# Shaping a minibinder against a P-II family nitrogen regulator

The target is a P-II family nitrogen regulator, a signalling protein that helps cells control nitrogen metabolism. Its site is mostly β-sheet, with an exposed strand edge, a largely hydrophobic face and neighbouring loops.

Target sequence: MKMIMAFVRPEMVEKVSSTLGKDGFIPYTRADVYGRGKQKGVQVFGQSYDMPKTMLLTVVEDDRLSEAVEIIQRSAQTGNVGDGKIFVLPVEQAYTVRTGDTGL

The starting minibinder, 79 residues long: GRYEVRVIVEHGGRTDVFLHEAEEPDEGEDPLLIILSAVERAFEELAEKGPDAADFAAIARHLRLARERFAERLRREAQ

Predicted starting complex, target first:
Amino acid sequence: MKMIMAFVRPEMVEKVSSTLGKDGFIPYTRADVYGRGKQKGVQVFGQSYDMPKTMLLTVVEDDRLSEAVEIIQRSAQTGNVGDGKIFVLPVEQAYTVRTGDTGL
Amino acid sequence: GRYEVRVIVEHGGRTDVFLHEAEEPDEGEDPLLIILSAVERAFEELAEKGPDAADFAAIARHLRLARERFAERLRREAQ
């Protein structure tokens, strides 16, 4: 199993989530991240290195990893700097709390 | 400069808001490092509070790994 940790443009999140959902990939955690410069008298937001992102988390079986990554890439990309990044990380075990079963 | 970073986490029908302070990245640093660090802190704080502590702690460990690997890649590319 792998965890997909996708950082995408906030405006693309609905397209990413909807497209993932059509193929049975349901993100279970979302984090929206916003940065704001602190300066006297004026709040400054959205400097070139301070672009907002949404993190979406999902866990997938190894044989569906490429499919999920391709969906996220196609749904989220604009071709411009700041489109984000996808991290793929190992998940050693998952247990279903209700049944005690392993896996997804 | 200095930044205020707001992290809004939605998990299991619940919303939590975190406010962190961060340094502006130096030239050549990717702002994603600031984002990864802020989200990592948010999940560490969630892991201290609630019934899903083990899940949040696992997410925080994954965020740390992602941040460390990304920082290492950026450092190597700067050489």

The binder's first strand pairs with the target's backbone from R30 to K38, while its two helices cover the target's sheet around M5, F7, M55 and F87. Every structure and outcome here comes from computational prediction, not from an experiment. Each trial edits the incumbent, the best binder design so far.

## The paired strand and its surroundings

True or false: I8K with A66V weakens predicted binding? False; it barely shifts, and the incumbent stays.

On the binder's first strand, K8 loses isoleucine's contact with target Y34 but keeps the backbone hydrogen bond to target D32. On the second helix, V66 reaches target M5 and L89 as well as F87, while binder H62 and L65 lose contacts nearby. Gains and losses may cancel.

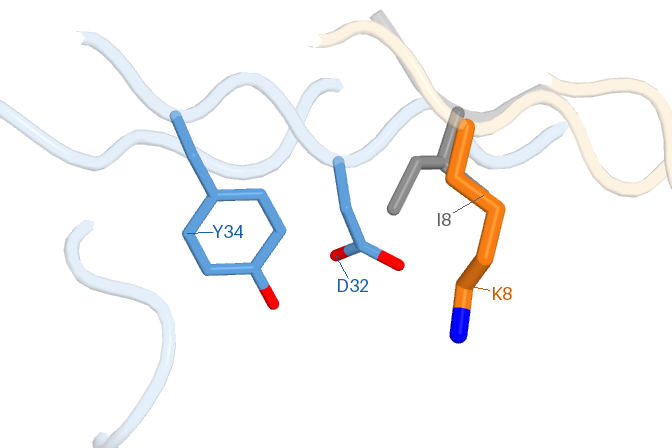
I8K beside target D32 and Y34, with the old side chain gray, the new one orange and target residues blue. Each close-up shows one of several predicted models, with close polar atoms joined by dashes; the text follows the consensus of the predictions, so the two can differ.

How is the variant with E4D and P31I predicted to bind compared with the incumbent? About as well, so neither edit is kept.

The shorter D4 preserves strand pairing with target R36 but gives up salt bridges to R36 and K38. In a binder loop, I31 touches target D50 and M51, where proline meets Y49. The separate effects are unresolved.

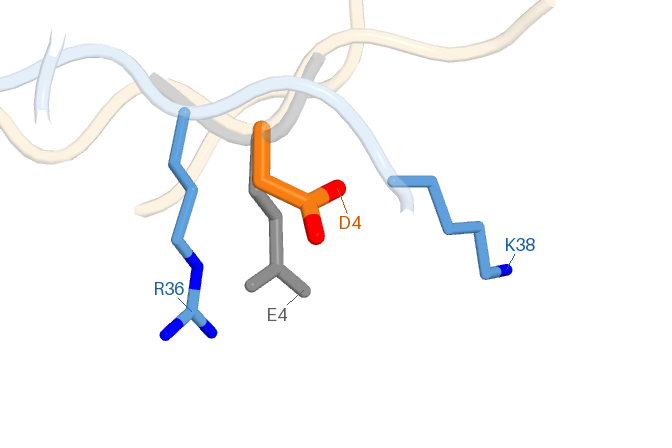
E4D with target R36 and K38.

Would V7L with V9T be expected to raise or lower binding? Lower it sharply, most likely.

Both sit on the binder's pairing strand, where V7 rests against target V33 and V9 only grazes target T29, R30 and A31. The variant has no reliably predicted placement. Extra bulk at 7 or a hydroxyl at 9 may disturb the strand's packing, but neither can be singled out.

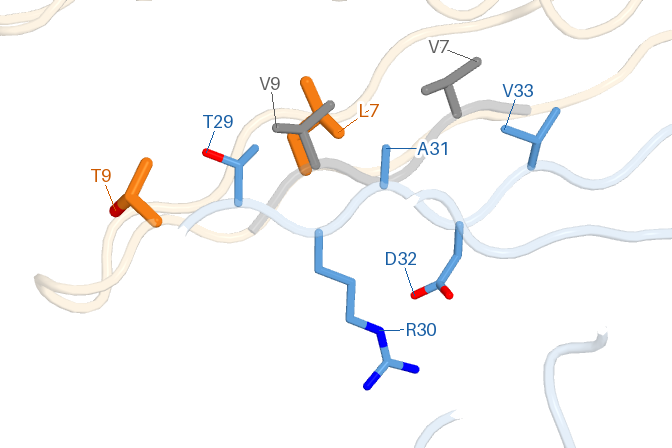
V7L and V9T laid onto the earlier design's pose, beside target T29 through V33.

In predicted binding, is V39F an improvement or a regression? A regression.

On the binder's first helix, V39 meets target M55. Phenylalanine also reaches target F7, A31, D32 and V33, yet binder E4 loses its salt bridge to target R36, and binder Y3 leaves target D50. The ring may crowd the sheet and shift the paired strand.

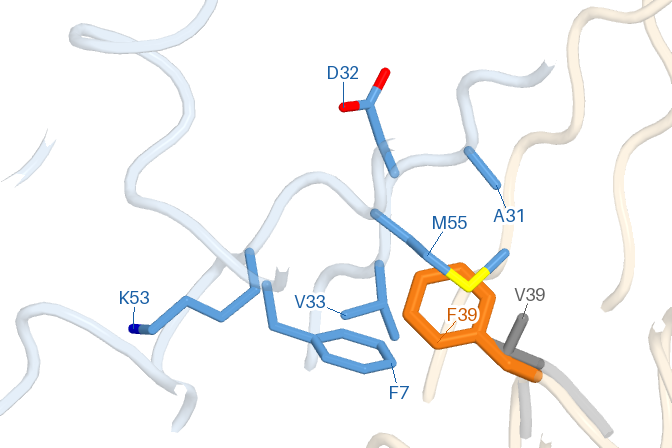
V39F among target F7, A31, D32, V33, K53 and M55.

## The rim of the interface

True or false: E24F makes the design a weaker binder? False; predicted binding hardly moves, and the edit is dropped.

Binder loop residue E24 lies against target Y49, whereas F24 finds no consistent partner, and binder Y3 loses touch with target Y49 and D50. These peripheral contacts seem to count for little.

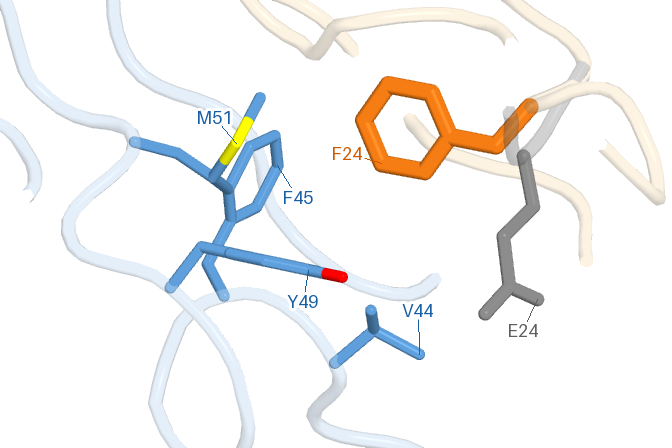
E24F with target V44, F45, Y49 and M51.

How does the R2E variant bind compared with the incumbent? More tightly, by prediction, and it becomes the new incumbent.

Either residue, at the start of the binder's first strand, makes the same backbone hydrogen bond with target K38, so the contacts do not explain the gain. A negative charge plausibly suits a stretch of target carrying R36, K38 and K40.

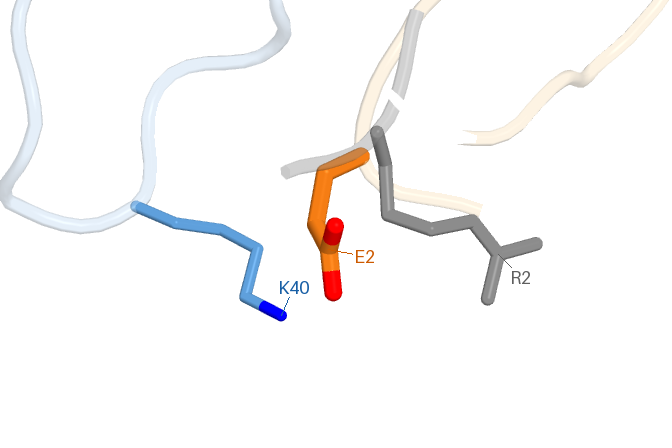
R2E with target K40.

Would F70Y with R73E be expected to raise or lower binding? Raise it, most likely, and both edits are carried forward.

On the binder's second helix, Y70 covers target K85 and F87 as phenylalanine does. R73 has no lasting partner, but E73 forms a salt bridge with target K85. Binder R69 also gains a hydrogen bond to the backbone of target V88. The charge pair is an appealing explanation, though this trial cannot divide the credit.

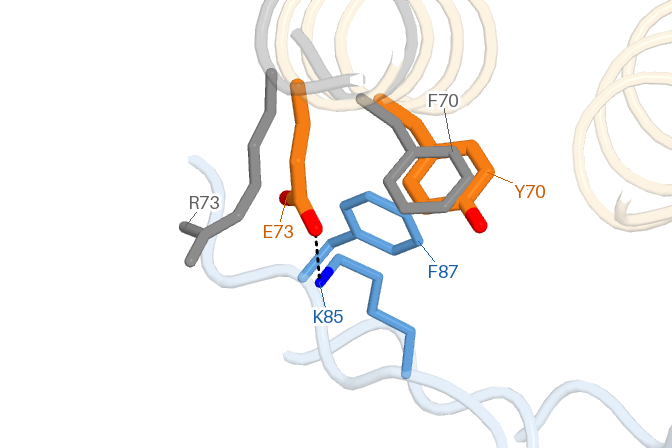
F70Y and R73E beside target K85 and F87.

Is E2R with Y70F an improvement or a regression in modelled binding? A regression, so E2 and Y70 stay.

Both edits restore starting residues without altering contacts: position 2 still pairs with target K38, and position 70 still covers target K85 and F87. The earlier R2E result suggests that the returning positive charge contributes, leaving the value of the tyrosine hydroxyl uncertain.

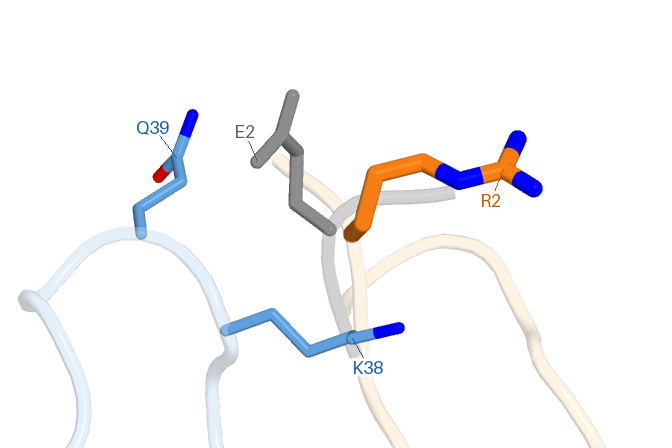
E2R with target K38 and Q39.

True or false: D52Y weakens predicted binding? True, it becomes weaker.

Neither residue at this binder loop position holds a steady contact with the target. Elsewhere, binder Y3 loses a hydrogen bond to target D50, and binder E10 leaves target R30. The effect may be indirect, perhaps through the loop's shape.

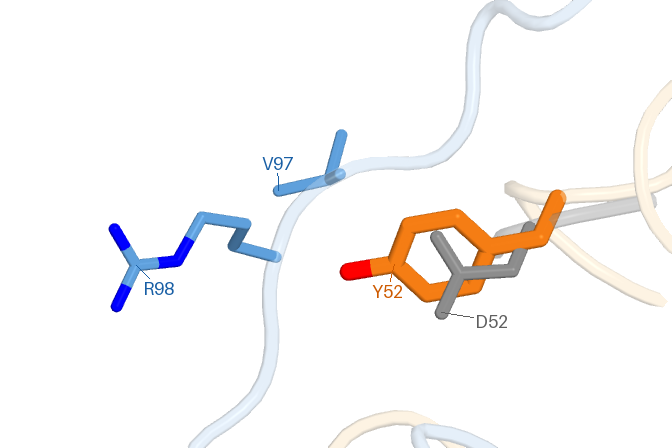
D52Y with target V97 and R98.

## The helices over the sheet

How is the L36P variant expected to bind compared with the incumbent? Far more weakly.

Binder L36 lies on target F7 and F87, and with proline no dependable complex emerges. Proline offers less hydrophobic reach and lacks the backbone NH needed within a helix, so it probably damages both the contact and the first helix.

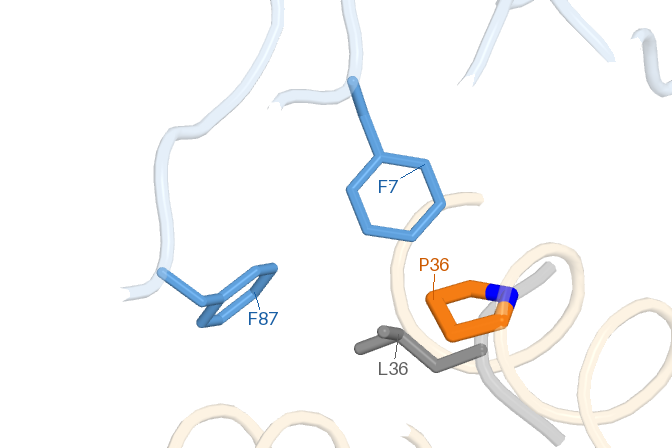
L36P beside target F7 and F87.

Would V5T with V39R be expected to raise or lower binding? Lower it greatly, most likely.

Binder strand residue V5 just brushes target V33, Y34 and G35, while binder V39 sits against target M55. The variant cannot be placed with confidence. Burying a long, charged arginine on the hydrophobic face is a plausible cause, although the more polar T5 may contribute.

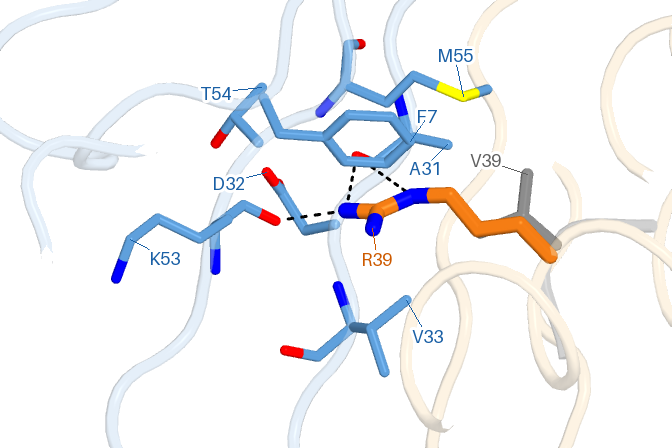
V39R among target F7, A31, D32, V33, K53, T54 and M55.

In predicted binding, is G1E with I59Y an improvement or a regression? A regression.

At the binder's tip, G1 skims target K38 and E1 has no regular partner. On the second helix, Y59 keeps isoleucine's contact with target L57 and adds M3. Other contacts appear too, but binder F43, L65 and R69 lose theirs with target T29, L89 and V88, respectively. The larger ring may shift the helices, though it is not tested alone.

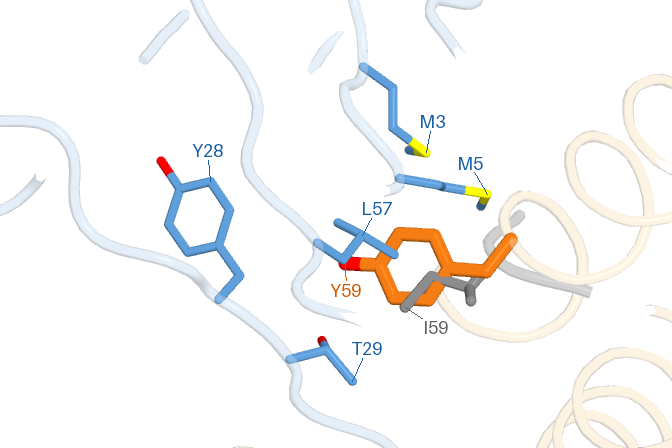
I59Y with target M3, M5, Y28, T29 and L57.

True or false: L63I makes the design a weaker binder? False; computed binding is nearly unchanged, and L63 stays.

On the second helix, isoleucine keeps the contact with target M5 and adds M55, while binder V39 trades target M55 for F7. The hydrophobic face appears to accommodate a side chain of the same size by redistributing contacts.

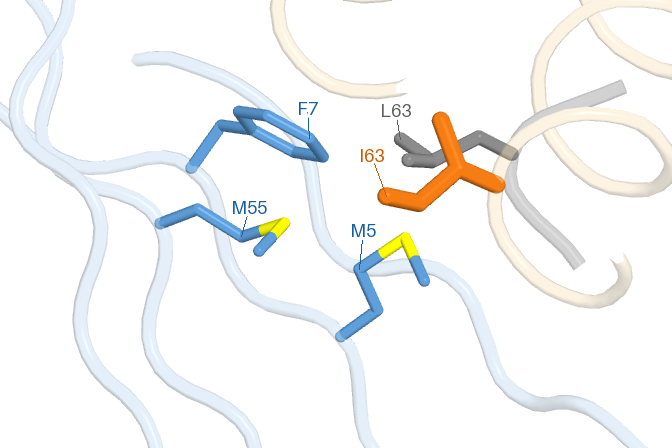
L63I beside target M5, F7 and M55.

How does the I35Y variant bind compared with the incumbent? It is predicted to bind much more tightly, and it takes over as incumbent.

On the first helix, I35 touches target F7, V33 and K53. Tyrosine leaves F7, keeps the other two and extends along target Y34 and G35, hydrogen bonding to the backbones of target G35 and D50. The preceding binder loop engages too: D30 meets target M51 and forms a salt bridge with target K53. A ring with a polar tip seems well matched to this border between hydrophobic sheet and available backbone.

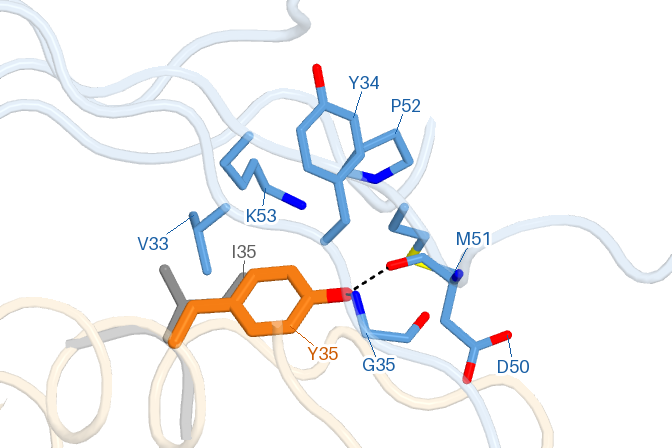
I35Y among target V33, Y34, G35, D50, M51, P52 and K53.

## The strand ends and the aromatic patch

Would Y3R be expected to raise or lower binding? Lower it, most likely.

Binder Y3 lies along target G35, R36 and G37 and hydrogen bonds to target D50. Arginine makes a salt bridge with D50 but loses R36, and target K38 loses both its backbone bond to binder E2 and its salt bridge to binder E21. As at position 2, positive charge seems ill suited to this basic stretch.

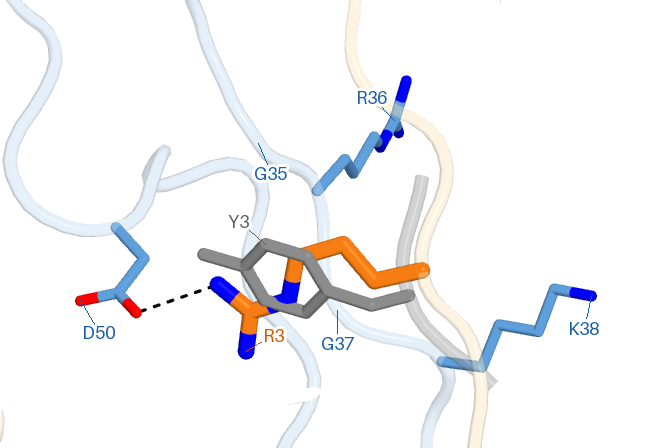
Y3R with target G35, R36, G37, K38 and D50.

Is L32D with R69Y an improvement or a regression in expected binding? A regression.

On the first helix, D32 exchanges leucine's contact with target F7 for a salt bridge to target K53. On the second, Y69 loses arginine's hydrogen bond to the backbone of target V88, and binder L63 and L65 shed hydrophobic contacts. The new charge pair apparently cannot cover these losses, for which either edit could be responsible.

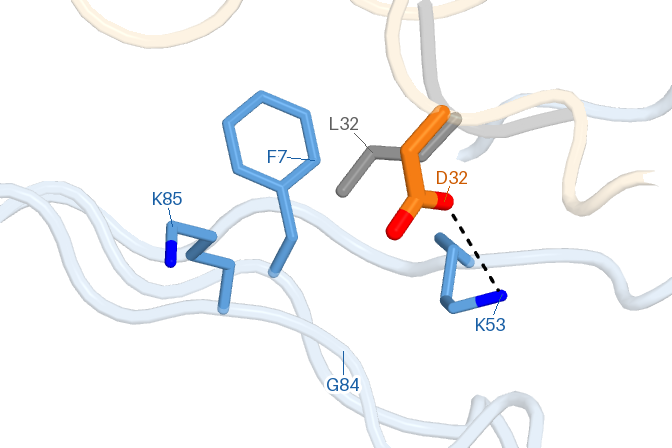
L32D with target F7, K53, G84 and K85.

True or false: L36Y weakens predicted binding? True, and by a wide margin.

Tyrosine still touches target F7 and F87, but binder L32 moves from target F7 to K53, binder D30 loses its salt bridge to that lysine, and binder L65 leaves target L89. A bulky, polar-tipped ring probably fits poorly here. Together with L36P, this suggests a need for a moderately sized, helix-friendly hydrophobic residue.

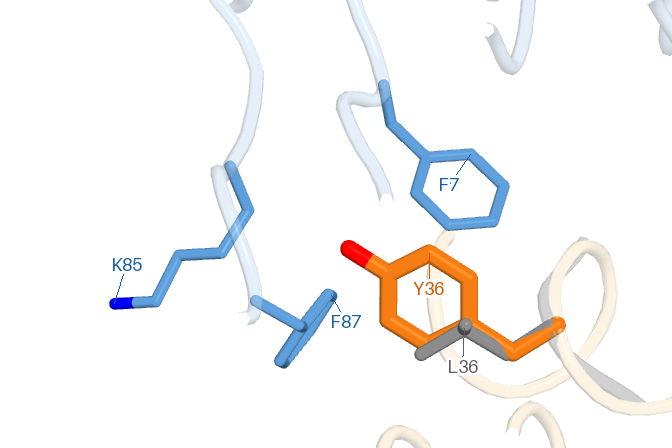
L36Y beside target F7, K85 and F87.

How is the E10L variant predicted to bind compared with the incumbent? Much the same, so E10 stays.

Leucine keeps the strand's backbone bond to target R30, adds packing against it and removes a negative charge near target D32. That apparent relief brings no clear gain, perhaps because solvent already screens the repulsion.

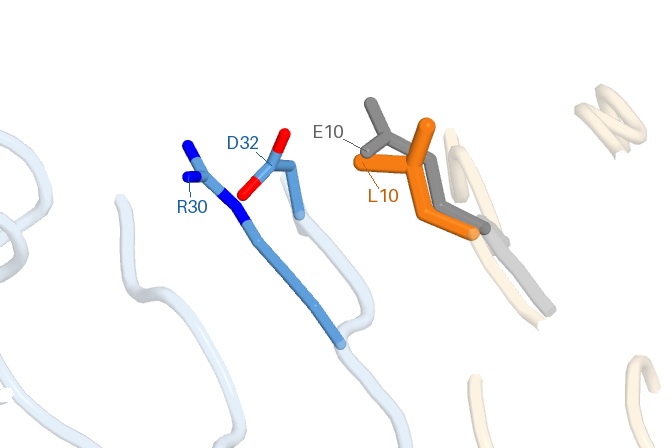
E10L with target R30 and D32.

## The whole interface

The best design overall carries R2E, I35Y, F70Y and R73E. Its interface is modelled with confidence, and its predicted binding is far stronger than that of the start.

Final sequence: GEYEVRVIVEHGGRTDVFLHEAEEPDEGEDPLLIYLSAVERAFEELAEKGPDAADFAAIARHLRLARERYAEELRREAQ

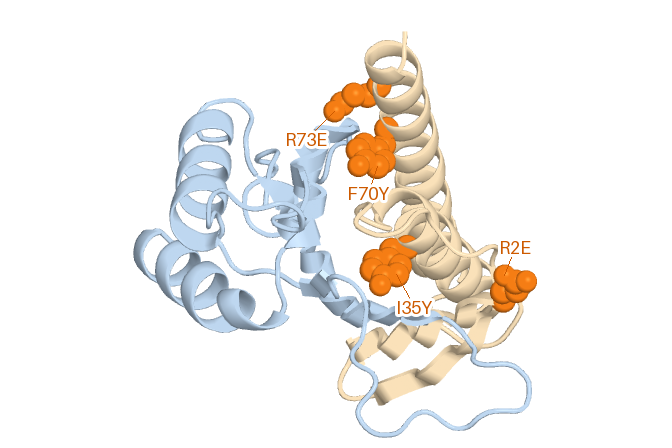
The final complex, with the target pale blue, the binder pale orange and side chains that differ from the start as orange spheres.

What does this target want from a binder? The predictions favor a strand paired along target R30 to K38 through the backbone of binder positions 2, 4, 6, 8 and 10, with glutamate at 2 and tyrosine at 3. Over the hydrophobic sheet they favor aliphatic side chains: leucine at 36, valine at 39, and leucine or isoleucine at 63. Tyrosine at 35, reaching the target's backbone, gives the largest gain. Binder Y70 and E73 are favored together beside target K85.

The predictions argue against arginine at 2 or 3, proline at 36, and the aromatic edits tried at 36, 39 and 52. With less certainty, because the edits come in pairs, they discourage charge at 32 or 39 and disturbing the strand's valines. Extra contacts or a new salt bridge are no guarantee of better predicted binding when existing interactions are lost in exchange.